# Editing a minibinder against a DUF2118 protein

The target is a DUF2118 domain-containing protein from the archaeal family Sulfolobaceae, and the sequence here may be just one domain of it.

Target sequence: MKLKIVPPPSPYKGKRYAVVSKKNAEYLGDYAKIITKTKEIILKVGVSNKINDNEIGISRLFISGEDEAEVEPKKIEESREIVIKTPLRIDGLEDYIRKILFQQPVYEGEKIFIPFIHGKIEIEIKKVDNQLGFIGKSTLIILV

Starting minibinder: SEEDDLNLAAIKLAVNMLEYAIRAIRRGDKKAEGEFLRLKSNLPLFKNDPKKSRFYDMYRDKLEEYIAINSKLVKEQRAKRGE

Modelled complex:
Amino acid sequence: MKLKIVPPPSPYKGKRYAVVSKKNAEYLGDYAKIITKTKEIILKVGVSNKINDNEIGISRLFISGEDEAEVEPKKIEESREIVIKTPLRIDGLEDYIRKILFQQPVYEGEKIFIPFIHGKIEIEIKKVDNQLGFIGKSTLIILV
Amino acid sequence: SEEDDLNLAAIKLAVNMLEYAIRAIRRGDKKAEGEFLRLKSNLPLFKNDPKKSRFYDMYRDKLEEYIAINSKLVKEQRAKRGE
Repeated sequence: MKLKIVPPPSPYKGKRYAVVSKKNAEYLGDYAKIITKTKEIILKVGVSNKINDNEIGISRLFISGEDEAEVEPKKIEESREIVIKTPLRIDGLEDYIRKILFQQPVYEGEKIFIPFIHGKIEIEIKKVDNQLGFIGKSTLIILV
Repeated sequence: SEEDDLNLAAIKLAVNMLEYAIRAIRRGDKKAEGEFLRLKSNLPLFKNDPKKSRFYDMYRDKLEEYIAINSKLVKEQRAKRGE
């Protein structure tokens, strides 16, 4: 479906979500593929009655400079194992990553800046089952 | 709550980052010291908060330990250069 990109409503501002109407959420399911002229990304679907049926709320942090997207459902599964390159291998980092990225889609080769108190930590997703999945309670996170 | 769990995970991680740096200094591991310095700006400056005072105490104690050992290292390096 083709949707107009608008700012997301609260509480979704700045979050890794594709916010749609209830009607569109029933069609898309839990995750959506968003395709613009310049990029293709996968986001977790959020629902708001402040978003019209012809609109999709996406933060400028993830898509900027585009006003339309082709949007389609994307089925993804919880990953069994994810290998993540980090700047340091420190006790507690696995637990922090699981919590900050819980139920978020991740793909092989993705570089993610996870927030950490006063800044960000850059991580790189080195390996994911079937190249794409979400981080859940049962996901084995291996730091390299 | 999920926010409280995340805050606890963040504080524990910060303590472990400081412990990593302390161990690196003690063993003279310049690569590990350099890796920590690139992340040092992410370390929190916690104010006293009665709801979280024990975690602030843990972090404060470890930060003071780091400052002490790092200050000694800096003084030794300056003495070698004639500073």

The site spans two stretches of the target. One runs from a loop (Pro87 to Gly92) into a helix bearing Leu93, Tyr96, Lys99 and Ile100. The other is a strand and turn around Phe116, Ile117 and His118. The binder faces them with its first two helices. It has 83 residues, so any higher residue number belongs to the target.

Every structure and outcome here comes from computation, with nothing measured at the bench. Each round edits the incumbent, the best design so far, and is judged against it.

## Round 1: A10Y and A14E

Do A10Y and A14E improve affinity for the target?

Result: No, predicted affinity drops sharply.

On helix 1, Ala10 rests against the target's Tyr96 and Ile117, while Ala14 grazes Phe116. The variant has no reliable placement. Added bulk or a charge beside this greasy surface could be responsible.

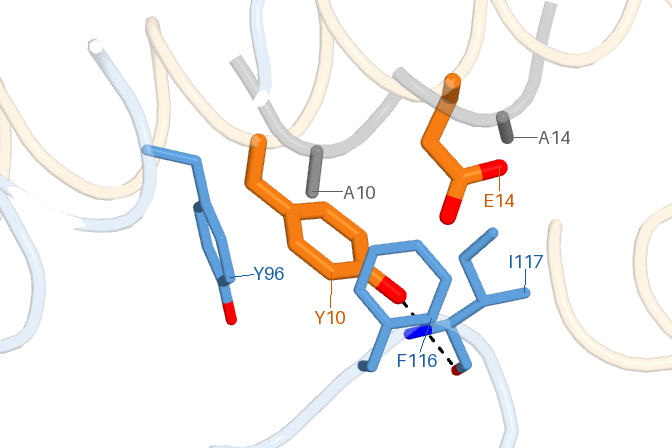
A10Y and A14E near Tyr96, Phe116 and Ile117, with old side chains gray, new ones orange and target residues blue. Each close-up shows one of several predicted models, with close polar atoms joined by dashes; the text counts only contacts that most of the models share.

## Round 2: A9M, A14K and Y20L

Is the A9M, A14K, Y20L variant stronger or weaker than the incumbent?

Result: Much weaker, by prediction.

Ala9 meets the target's Lys99, and Tyr20 covers Leu88 and Ile90. The model cannot settle on a complex. A charge at position 14 is again a suspect, though any of the edits could contribute.

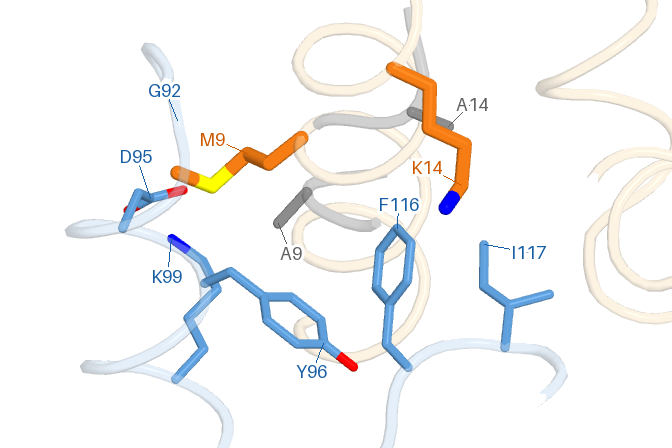
A9M and A14K, overlaid on the earlier pose, near Tyr96, Lys99 and Phe116.

## Round 3: L13W

What happens to binding if we go with L13W?

Result: Predicted binding gets weaker.

Leu13 nestles among the target's Ile90, Leu93, Tyr96 and Phe116. Tryptophan reaches Gly92 and Ile121 but gives up Ile90 and Tyr96, and binder residues 6, 10 and 16 lose contacts too. The large ring probably disturbs the seating of helix 1.

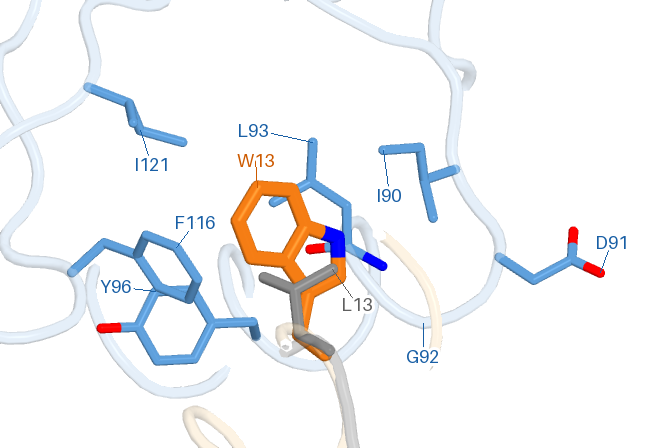
L13W among Ile90, Leu93, Tyr96, Phe116 and Ile121.

## Round 4: L6F and A9N

Do L6F and A9N raise affinity?

Result: Yes, predicted affinity improves, and both edits carry forward.

Phe6 keeps leucine's contacts with the target's Tyr96 and Ile100 but lets go of Lys99, which Asn9 touches as alanine did. Ala14 now sits against Phe116 and Ile117. An aromatic ring plausibly suits this hydrophobic patch, but neither edit is tested alone.

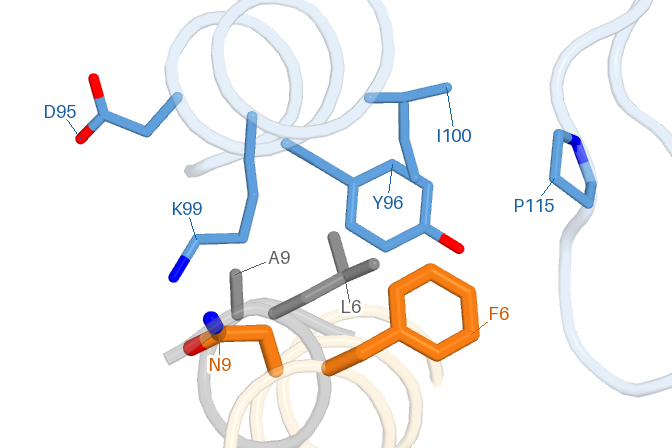
L6F and A9N beside Tyr96, Lys99 and Ile100.

## Round 5: I11F and L13Q

Does the I11F, L13Q variant bind more or less tightly than the incumbent?

Result: Far less tightly, in the prediction.

Ile11 only brushes the target's Ile117, whereas Leu13 fills the middle of the site. No dependable binding arrangement emerges. Burying a polar amide where leucine sat is the likelier cost, though Phe11 may add to it.

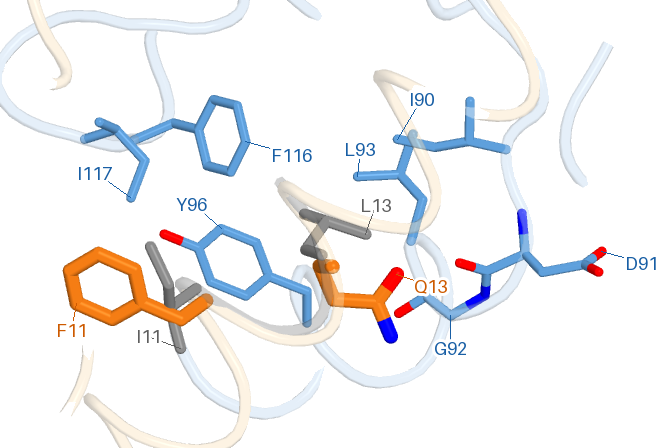
L13Q and I11F, overlaid on the earlier pose, near Leu93, Tyr96, Phe116 and Ile117.

## Round 6: M17A

What does M17A do to binding?

Result: Predicted binding gets much weaker.

Met17, on helix 1, bridges the target's Ile90 and Phe116. This edit alone leaves the binder's placement uncertain. Alanine is presumably too short to fill the hydrophobic space between them.

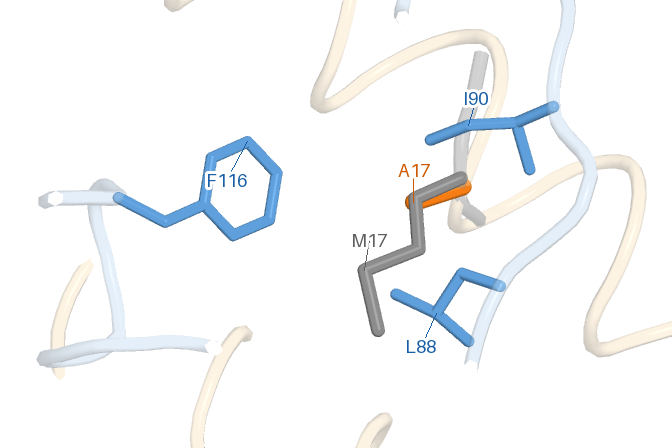
M17A near Leu88, Ile90 and Phe116.

## Round 7: L43Y and L45H

Does affinity improve with L43Y and L45H?

Result: No, computed affinity falls steeply.

On helix 2, Leu43 touches the target's Ile117 and Leu45 touches His118. The variant finds no convincing fit. Rigid, more polar rings may wrap this turn less well than leucines.

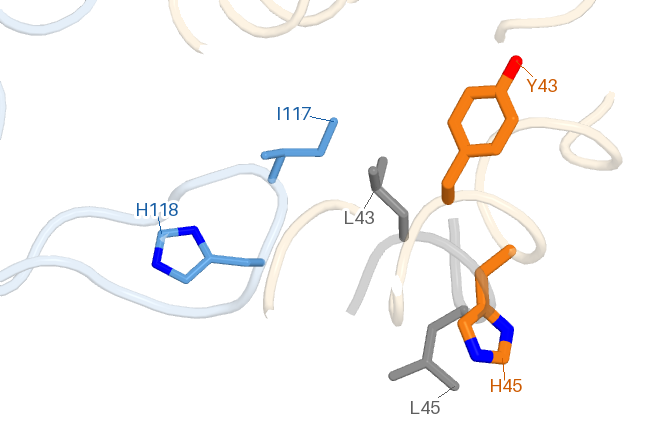
L43Y and L45H beside Ile117 and His118.

## Round 8: N9L, N16I and N42H

Is the N9L, N16I, N42H variant a stronger or weaker binder?

Result: It is predicted to be much weaker.

Asn9 lies against the target's Lys99, Asn16 hydrogen-bonds to the backbone of Asp91, and Asn42 contacts Ile117 and His118. The modelled complex becomes unreliable. Isoleucine's side chain cannot form Asn16's bond, which is one possible cause.

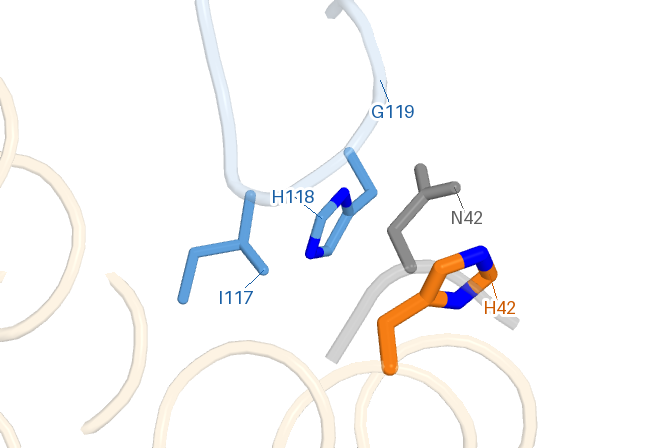
N42H near Ile117, His118 and Gly119.

## Round 9: A10T, Y20H and K31Q

What happens with A10T, Y20H and K31Q?

Result: Modelled binding weakens greatly.

Thr10 adds the target's Phe116 and Ile117 to alanine's contact with Tyr96, but Ala14 loses both. His20 trades Leu88 for Ile90. On helix 2, Gln31 gives up lysine's hydrogen bond to the Pro87 backbone. The losses seem to outweigh the gains, with no single edit clearly to blame.

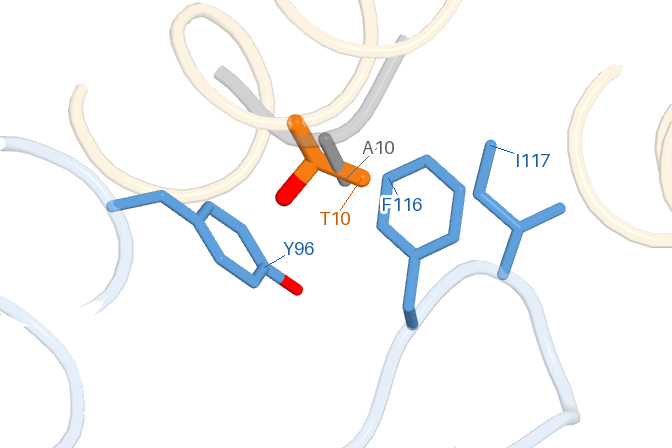
A10T beside Tyr96, Phe116 and Ile117.

## Round 10: A10G

Does A10G improve affinity?

Result: Yes, predicted affinity rises, and this becomes the incumbent.

Ala10 presses on the target's Tyr96, while glycine only skims Tyr96, Phe116 and Ile117. Next door, Asn9 gains a hydrogen bond to Lys99. Glycine usually destabilizes helices, but here losing the methyl group may let helix 1 settle differently.

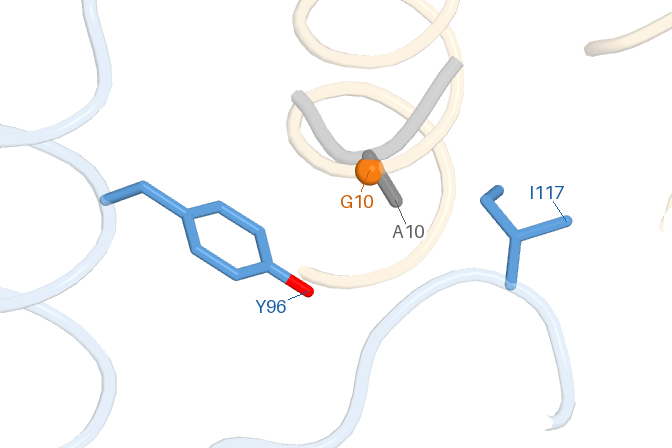
A10G near Tyr96 and Ile117.

## Round 11: E3L

Is the E3L variant stronger or weaker than the incumbent?

Result: Far weaker, as modelled.

Glu3, near the start of helix 1, has no lasting contact with the target, yet the variant cannot be placed reliably. The contacts do not explain this.

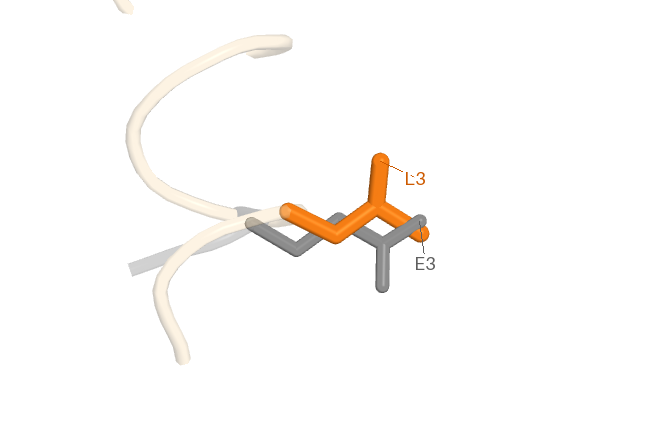
E3L, with no target residue close enough to draw.

## Round 12: G10Q, A21L and N42G

How does binding respond to G10Q, A21L and N42G?

Result: Predicted binding gets much weaker.

Gln10 hydrogen-bonds to the target's Tyr96, and position 21 stays off the interface. Gly42 loses asparagine's hydrogen bond to the Ile117 backbone and its contact with His118. Ala14 also leaves Phe116 and Ile117. Losing Asn42's grip is a plausible cause, though unproven.

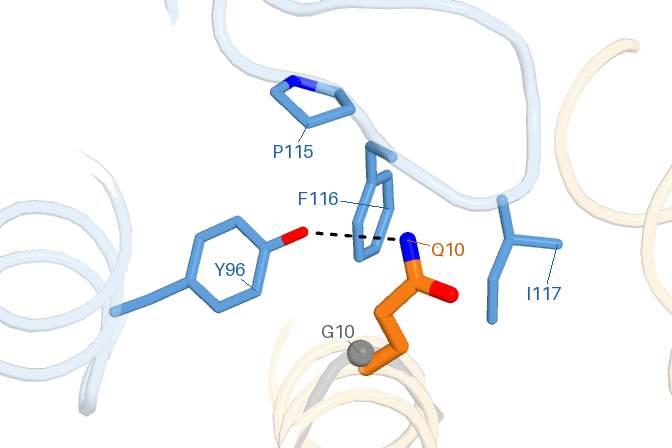
G10Q beside Tyr96, Phe116 and Ile117.

## Round 13: A14G and F46Y

Do A14G and F46Y strengthen binding?

Result: No, expected affinity drops a long way.

Ala14 contacts the target's Phe116 and Ile117, while Phe46, on helix 2, covers Ile117 and His118. No trustworthy complex results. Either removing a well-placed methyl or adding a hydroxyl could spoil the packing around Ile117.

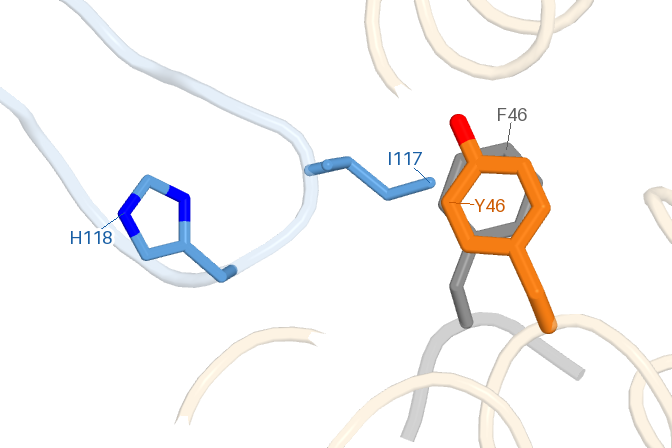
F46Y next to Ile117 and His118.

## Round 14: G10Q

Is G10Q by itself stronger or weaker than the incumbent?

Result: Neither, it is predicted to be about on par, and Gly10 stays.

Where glycine barely reaches, glutamine lies against the target's Tyr96 and Ile117 and hydrogen-bonds to the latter's backbone. Position 10 therefore need not be tiny. Round 12's loss probably involves A21L or N42G.

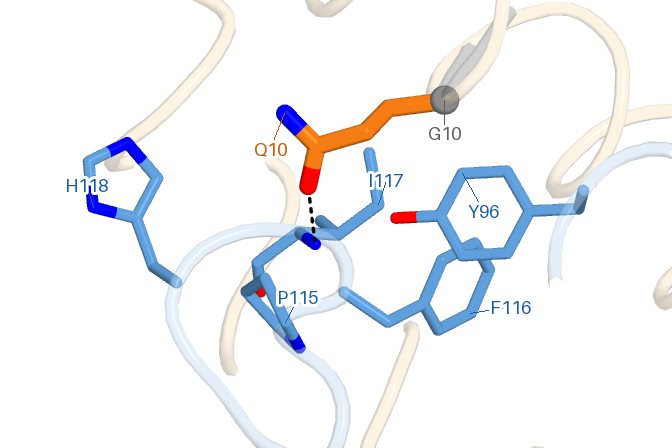
G10Q near Tyr96, Ile117 and His118.

## Round 15: Y20W, K31H and F46M

What happens if we go with Y20W, K31H and F46M?

Result: Computed binding falls off badly.

Tyr20 rests on the target's Leu88, Lys31 on Pro87 and Leu88, and Phe46 on Ile117 and His118. The variant's position is unresolved. Reshaping contacts on both sides of the site may be too disruptive.

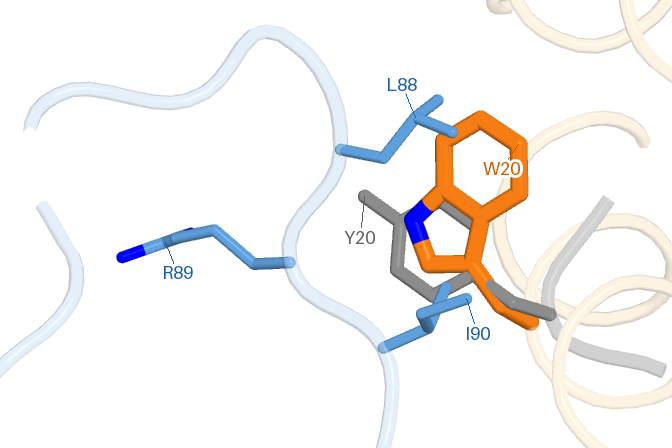
Y20W near Leu88, Arg89 and Ile90.

## Round 16: A14S and D49S

Do A14S and D49S improve affinity?

Result: No, predicted affinity drops sharply.

Ser14 barely reaches the target's Phe116 and Ile117, where alanine sat snugly. In the binder's loop, Ser49 loses aspartate's faint contact with His118. Asn42's hydrogen bond to Ile117 disappears as well. A hydroxyl at position 14 probably suits its greasy neighbours poorly, though D49S may contribute.

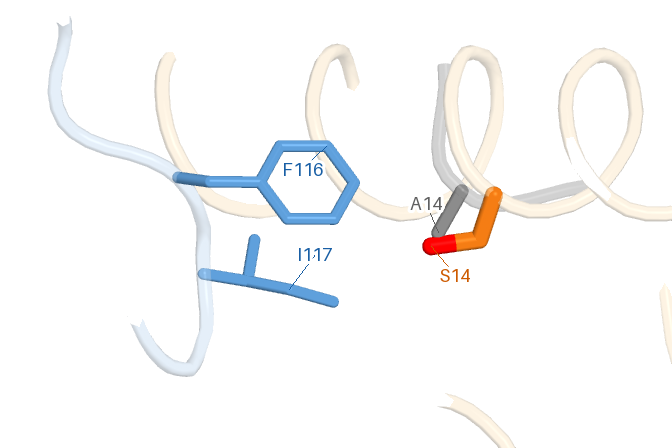
A14S beside Phe116 and Ile117.

## Round 17: N9A, E19K and E35Y

Is the N9A, E19K, E35Y variant stronger or weaker than the incumbent?

Result: Stronger, by prediction, and all three edits are kept.

Ala9 still touches the target's Tyr96 and Lys99, without asparagine's hydrogen bond. Position 19 makes no stable contact either way. On helix 2, Tyr35 covers both Pro87 and Leu88, where glutamate reached only Leu88, and Asn16 regains packing against Asp91. A ring on that nonpolar loop is an appealing explanation, but the edits share the credit.

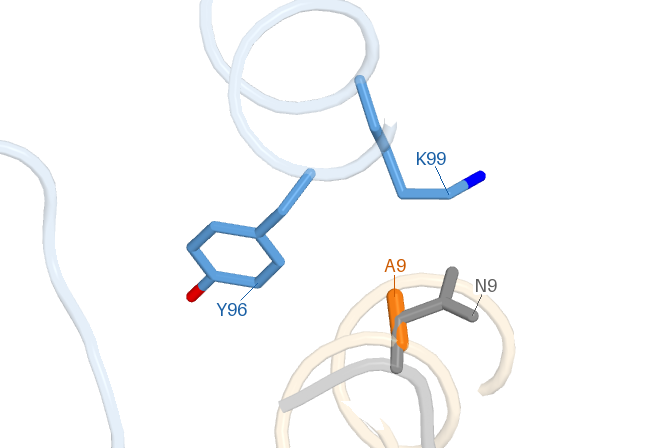
N9A beside Tyr96 and Lys99.

## The final design

Round 17 gives the overall best design, predicted to bind far better than the start and with a confidently modelled interface. It carries L6F, A10G, E19K and E35Y, with position 9 back at alanine.

Final sequence: SEEDDFNLAGIKLAVNMLKYAIRAIRRGDKKAEGYFLRLKSNLPLFKNDPKKSRFYDMYRDKLEEYIAINSKLVKEQRAKRGE

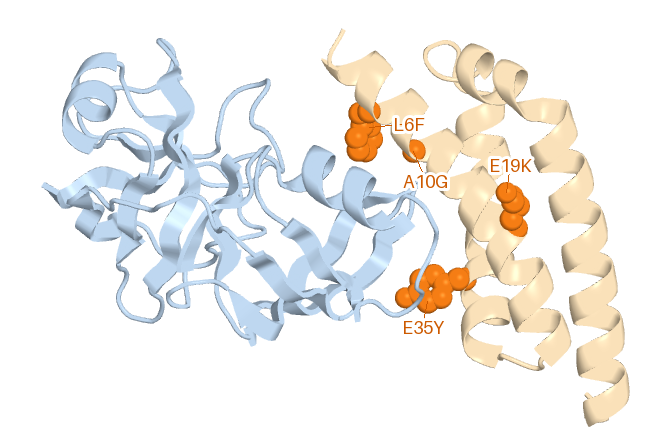
The final complex, with the target pale blue, the binder pale orange and side chains that differ from the start as orange spheres.

## What this target wants

The predictions favor a hydrophobic core on binder helix 1, with Leu13 against the target's Leu93, Tyr96 and Phe116, and Met17 spanning Ile90 and Phe116. Alanine suits position 14, where every replacement fares badly, though always alongside other edits. At position 10, glycine beats alanine and glutamine does about as well as glycine.

At the edges, the favored design puts aromatic rings on nonpolar patches: Phe6 on the target's Ile100 and Pro115, Tyr20 on Leu88, and Tyr35 on Pro87 and Leu88. Binder residues Leu39, Leu43, Leu45 and Phe46 surround the target's Phe116 to His118 stretch. Asn16 and Asn42 supply hydrogen bonds to the backbones of Asp91 and Ile117.

The predictions argue against tryptophan at binder position 13, shortening Met17 to alanine, and leucine in place of Glu3. More tentatively, they disfavor polar side chains at 13 or 14 and replacing either of those two asparagines.